# Mutating a minibinder against 5-bromo-4-chloroindolyl phosphate hydrolysis protein

The target is 5-bromo-4-chloroindolyl phosphate hydrolysis protein from Bacillaceae.

Target sequence: MKEYRYIRKSLAEAKPKIKRMQKALLSVRRMLILKDMFELVKITRRIYSVTKSEPKRFYQANQFYFSHLDSAVHMIEKYALLSSQLKKNVEVEQVLKKTSRTIKELKILIDNDLHHILSNDIEQLDYELDVAKFSIKMNNESLKKGRINDERKQQNPPRK

Starting binder: DPIQDAFVAAFLRKADAMREAGQEDDLIDELLGDLDDVGDREGLTSDELVGIMVASWKAYLAR

Modelled complex:
Amino acid sequence: MKEYRYIRKSLAEAKPKIKRMQKALLSVRRMLILKDMFELVKITRRIYSVTKSEPKRFYQANQFYFSHLDSAVHMIEKYALLSSQLKKNVEVEQVLKKTSRTIKELKILIDNDLHHILSNDIEQLDYELDVAKFSIKMNNESLKKGRINDERKQQNPPRK
Amino acid sequence: DPIQDAFVAAFLRKADAMREAGQEDDLIDELLGDLDDVGDREGLTSDELVGIMVASWKAYLAR
């Protein structure tokens, strides 16, 4: 309840950031870096889609939503702005190089965010199986059904 | 590649319509959504999708 409102708010704030990145690509003319930017945006859209469809996964995407997405938006917008200048001196080209390397590093970092979310499905299933075995032994409710939660104030007050 | 050629052609027609409607800001979002759809439908790899994406955008910029 409070946790779902917080997650929904965080997702709503992330959507415009992803749109800002996409809009910045409109002005990028250097195809090699544009390939990396498209890949990065695609990964961010995948993370958004997965966490929107299963909001409890927001936990596994914590660093993405609080830090990595903002860094990606900033770097892509910075690159797009600087690369659109009519005249570029050596100093601007050096900044573009550094920014390009940072964008490639962010792609790797954010790809790891996605892998973390997806690999946790296996760990979460193992945990849920252990809890189910324990619940069966102790007559606790089954996590598989969710709606079987005991209304004698089941576990929801601690957020999951 | 017939899948890529068909996608690029369809994208360019959509992009022209969106530009005329004042919707060019949404063009990348539309492109990426259409790429997801064709990737699912045709079973395309990430490398194939990136290739189609770059080809589509390059063709759009050349207009």

All structures and binding outcomes here are computed predictions, not measurements.

## Helix 2 and its neighbours on helix 3

The first design makes the mutation L31P in the binder's helix 2, where the leucine rests against target F38. It is predicted to bind far more weakly than the starting binder, which remains the incumbent, or best design so far. The model cannot place the variant reliably, probably because proline lacks a backbone amide hydrogen and disrupts the helix.

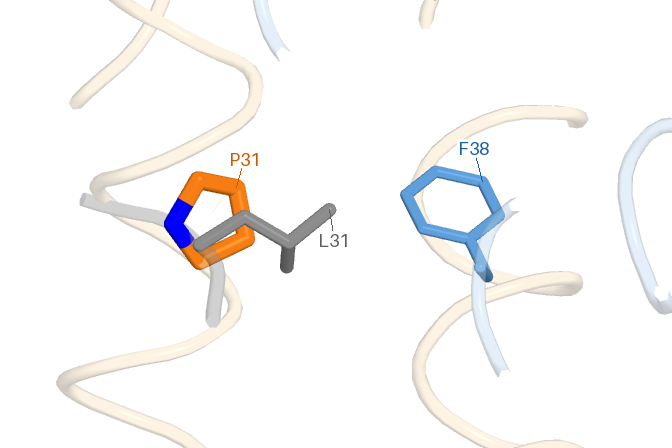
L31P beside target F38, with the variant laid onto the earlier pose; close-ups show old side chains in gray, new ones in orange and target residues in blue. Dashes in these pictures mark polar contacts in a single prediction; the discussion ignores those that don't recur across predictions.

I28V shortens a helix 2 side chain that nestles among target Q22, L25, L26 and F38. The modelled interaction gets weaker. Valine keeps the other contacts but no longer reaches L26, suggesting that isoleucine's extra carbon helps fill this largely nonpolar patch.

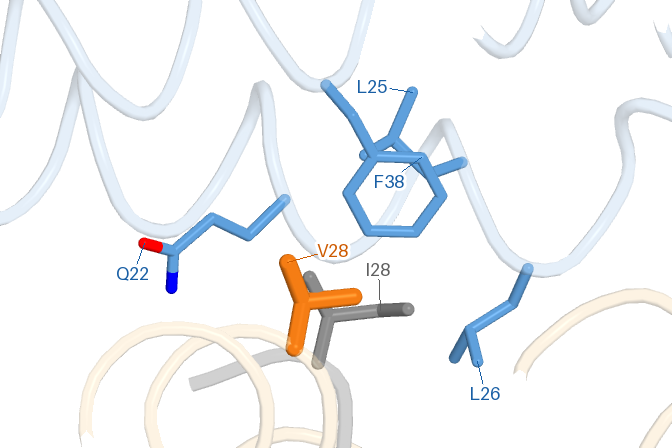
I28V with target Q22, L25, L26 and F38.

The next design pairs I28F, at that same patch, with L61I on helix 3, where the leucine lies against target R29. It comes out far behind in the prediction, with no dependable binding geometry. The aromatic ring may crowd the patch, but the effects of the two mutations cannot be separated.

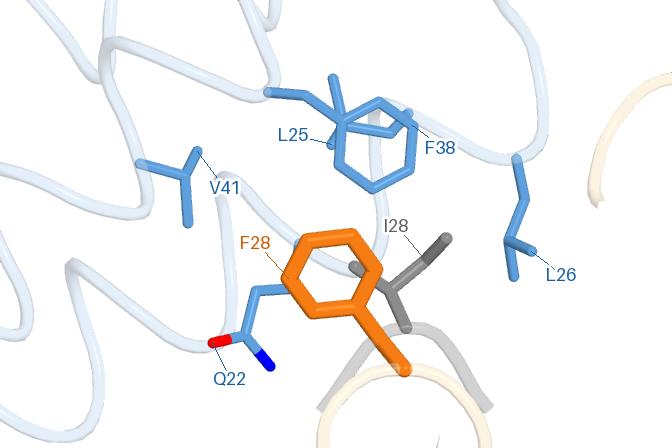
I28F with target Q22, L25, L26, F38 and V41.

On helix 3, V50Q replaces a valine that touches target K35 and E39. The mutation is predicted to be strongly deleterious, and the binder's placement becomes uncertain. Although those neighbours are charged, their carbon stems may suit a compact nonpolar partner better than a longer, polar one.

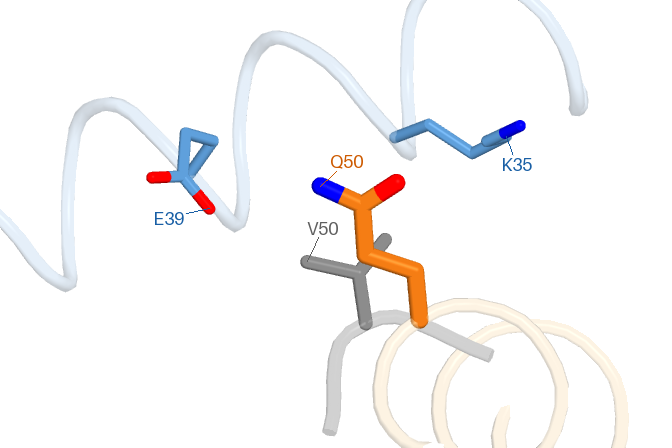
V50Q with target K35 and E39.

L32D puts an acid on helix 2 where leucine contacts target F38 and R45. Predicted binding falls sharply, and no convincing complex emerges. The nearby arginine might seem to invite aspartate, but losing the hydrophobic contact and burying a charge beside F38 probably cost more than any pairing repays.

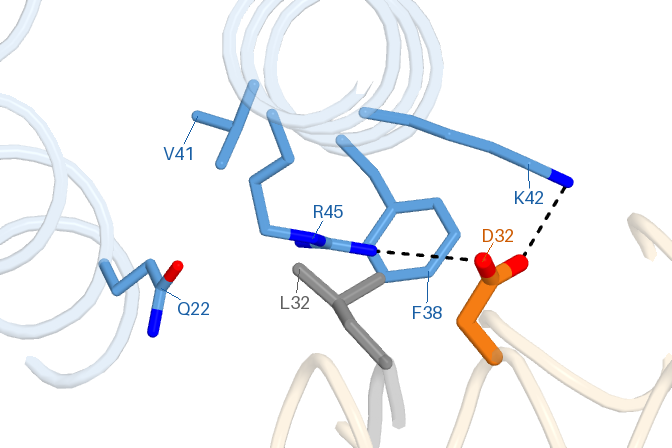
L32D with target Q22, F38, V41, K42 and R45.

E24L changes a helix 2 glutamate that only grazes target L26. This design comes out behind in the prediction. Leucine stays just as marginal to L26, so the contacts do not explain the loss.

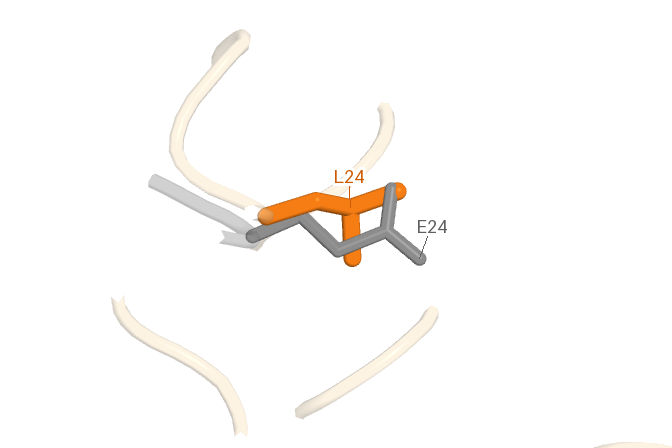
E24L, with no target residue close enough to be drawn.

L32I swaps the leucine against target F38 and R45 for its isomer. The variant is predicted to bind more weakly, although both contacts persist. Isoleucine branches closer to the backbone, which may worsen the fit or make the helix less stable.

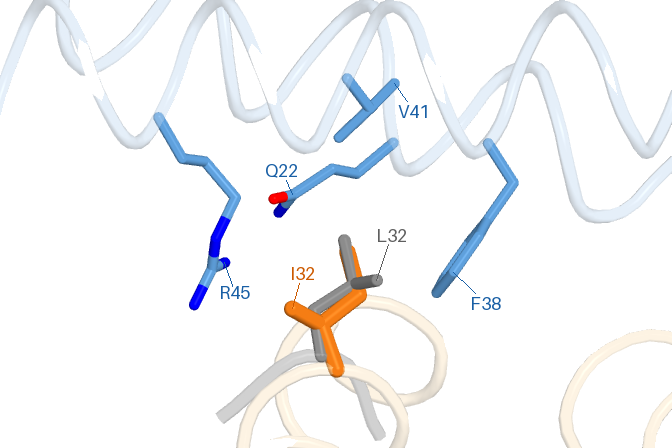
L32I with target Q22, F38, V41 and R45.

Another design combines I28V, in the patch around target L25 and L26, with L61V, beside target R29. The modelled interaction gets much weaker, and the pose is unreliable. Because I28V alone costs less, shortening residue 61 probably adds to the damage, though L61V is not tested by itself.

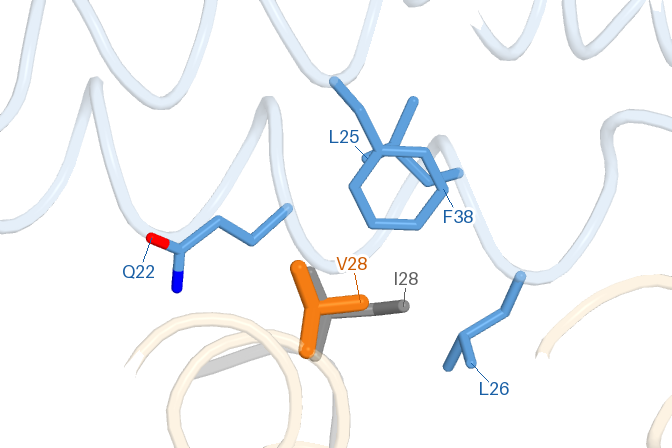
I28V, from the paired design, with target Q22, L25, L26 and F38.

D29W replaces a helix 2 aspartate that forms a salt bridge with target R45. It is predicted to be highly deleterious, leaving the model unsure where the binder sits. Tryptophan removes the negative charge and adds bulk, a likely mismatch for this basic part of the target.

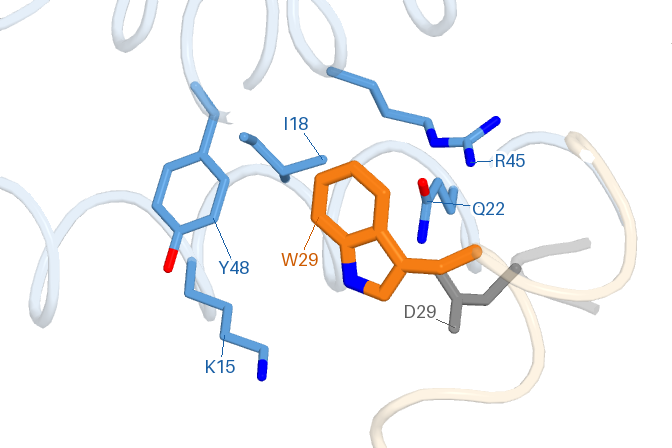
D29W with target K15, I18, Q22, R45 and Y48.

## The outer end of helix 3

V54M lengthens a binder side chain that only brushes target K35. This design is predicted to bind much more tightly and becomes the incumbent. The methionine settles against both M31 and K35 of the target. Its long, flexible side chain probably spans a gap that valine leaves open.

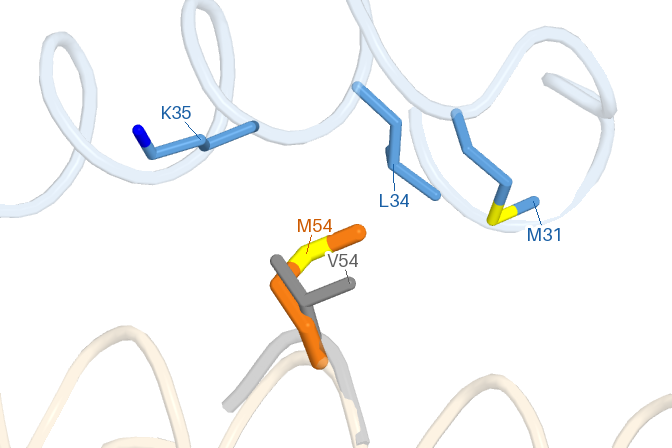
V54M with target M31, L34 and K35.

L61W enlarges the leucine lying against R29 in a target loop. The design finishes far behind the incumbent in the prediction. Tryptophan touches target L26 and R29 and hydrogen-bonds to the L26 backbone, but binder M54 loses its contact with target K35. The ring may be accommodated at the expense of packing further along the helix, a reminder that new contacts need not help overall.

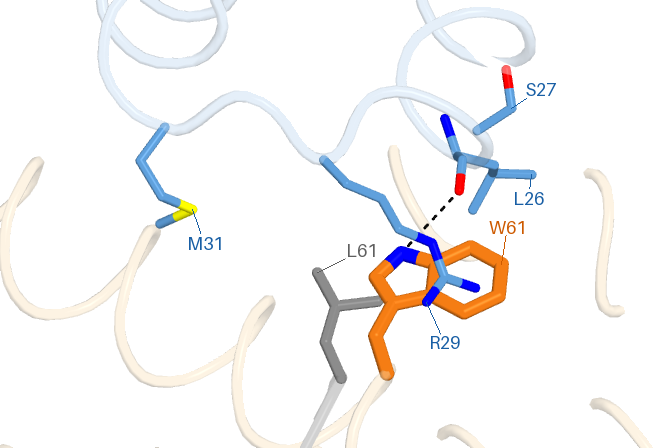
L61W with target L26, S27, R29 and M31.

## Helix 2 along the target's basic and nonpolar patches

I28L rearranges the branching of a side chain that, in the incumbent, meets target Q22, L25 and L26. The modelled interaction gets far weaker, with no trustworthy placement. Leucine matches isoleucine in size and hydrophobicity, so this site appears to select for shape too.

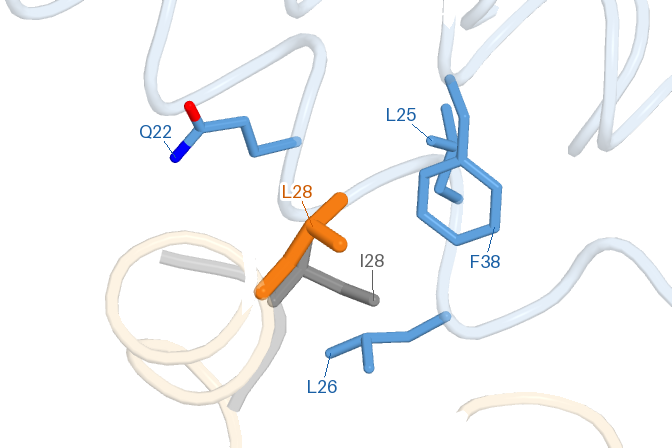
I28L with target Q22, L25, L26 and F38.

D29T alters an aspartate that now forms salt bridges with target K19 and R45, and both touches and hydrogen-bonds to Q22. The variant is predicted to bind much more weakly. Threonine keeps the hydrogen bond but loses the salt bridges and the packing. Since small and large neutral replacements both fare poorly, the charge is probably what matters.

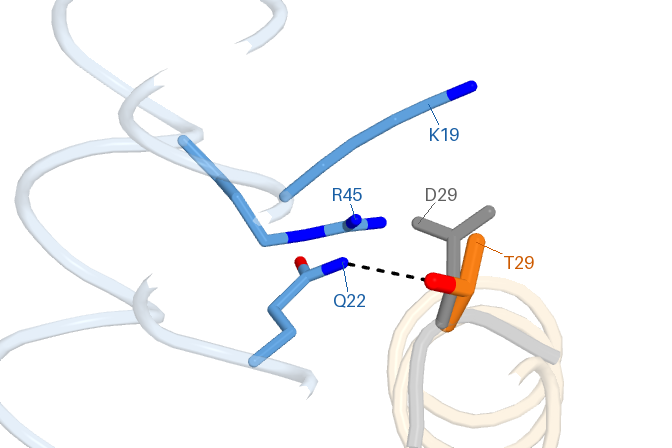
D29T with target K19, Q22 and R45.

The next design combines L31M and L32M. In the incumbent, binder L31 has no persistent contact with the target, while L32 rests on target F38 and R45. The pair is predicted to be beneficial and is carried forward alongside V54M. Binder M31 reaches F38, and M32 lies against V41, K42 and R45. Flexible, unbranched side chains may follow this surface more closely, but neither mutation can be credited alone.

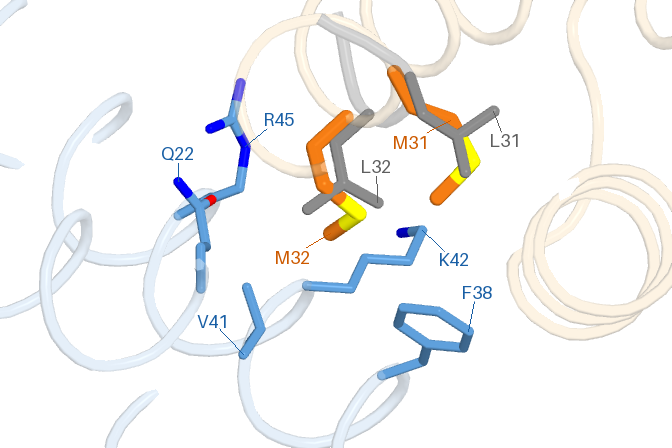
L32M and L31M with target Q22, F38, V41, K42 and R45.

D36L removes a helix 2 charge that pairs with target R45 in the incumbent. The modelled interaction gets stronger, and this design becomes the new incumbent. Leucine nestles against target F38 and K42, and the binder shifts position. Binder D26 and D29 gain salt bridges to target K19 and K15 respectively, and I28 trades target L25 for K23, while binder D25 loses its packing and salt bridge with K23. The gain may reflect both nonpolar cover for F38 and the rearranged charge pairs.

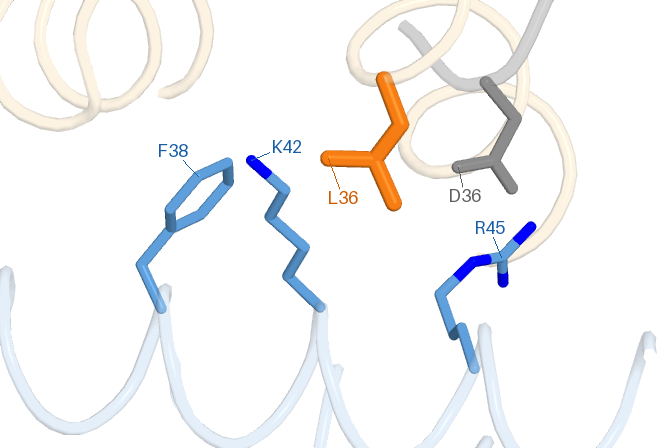
D36L with target F38, K42 and R45.

I28Q makes a polar residue of the isoleucine now touching target Q22, K23 and L26. The mutation is predicted to be strongly deleterious, so the incumbent stays. Of those partners, glutamine keeps only L26. Binder D26 loses its salt bridge to target K19, D29 turns from target K15 and K19 toward K23, and M32 picks up target L25. Isoleucine's particular nonpolar shape probably helps hold the helix where its acids pair well.

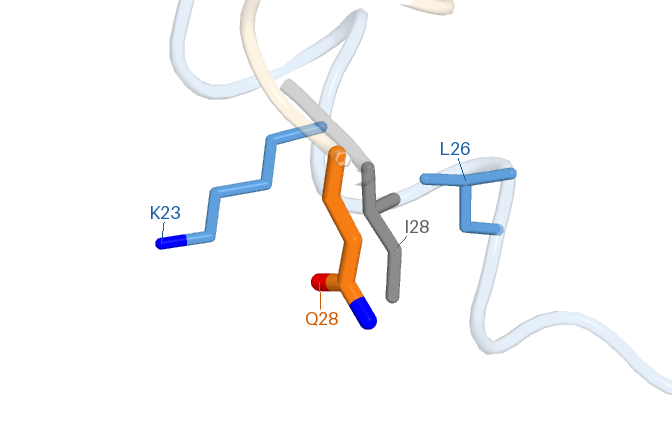
I28Q with target K23 and L26, the old binder laid onto the new pose.

## The whole interface

The best design overall carries L31M, L32M, D36L and V54M. It is predicted to bind far more tightly than the starting binder, and its interface is modelled with confidence.

Final binder: DPIQDAFVAAFLRKADAMREAGQEDDLIDEMMGDLLDVGDREGLTSDELVGIMMASWKAYLAR

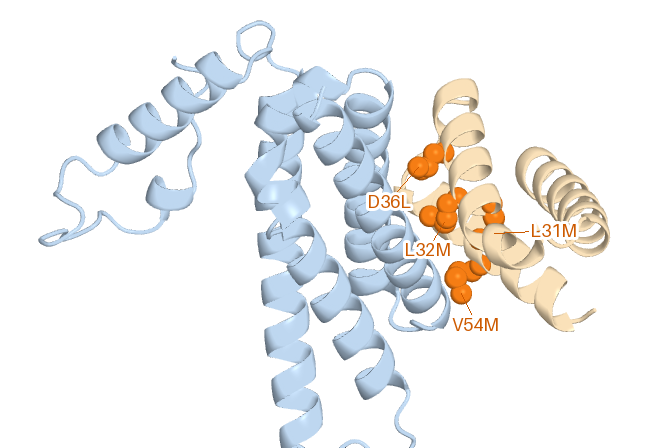
The final complex, with the target in pale blue, the binder in pale orange and side chains that differ from the start as orange spheres.

The predictions favor a binder that covers the nonpolar surface formed by target L25, L26, L34 and F38. In the final model, binder M32, L35, L36, L49, V50 and M53 gather around F38, while I28, M31, M53 and W57 meet L26, and M54 now rests on L34. Position 28 prefers isoleucine to every alternative tried. Methionine is favored at 54 and, as a pair, at 31 and 32, and leucine outdoes aspartate at 36.

Around that core, the predictions favor acids facing the target's basic residues. Binder D29 pairs with K15 and R45 and hydrogen-bonds to Q22, and should stay negatively charged. Binder D26 pairs with target K19 and D47 with K35, while S46 hydrogen-bonds to E39, though these positions are not varied.

The changes to avoid, according to the predictions, are proline at 31, aspartate or isoleucine at 32, glutamine at 50, leucine at 24, tryptophan at 61, and any resizing or rebranching of I28.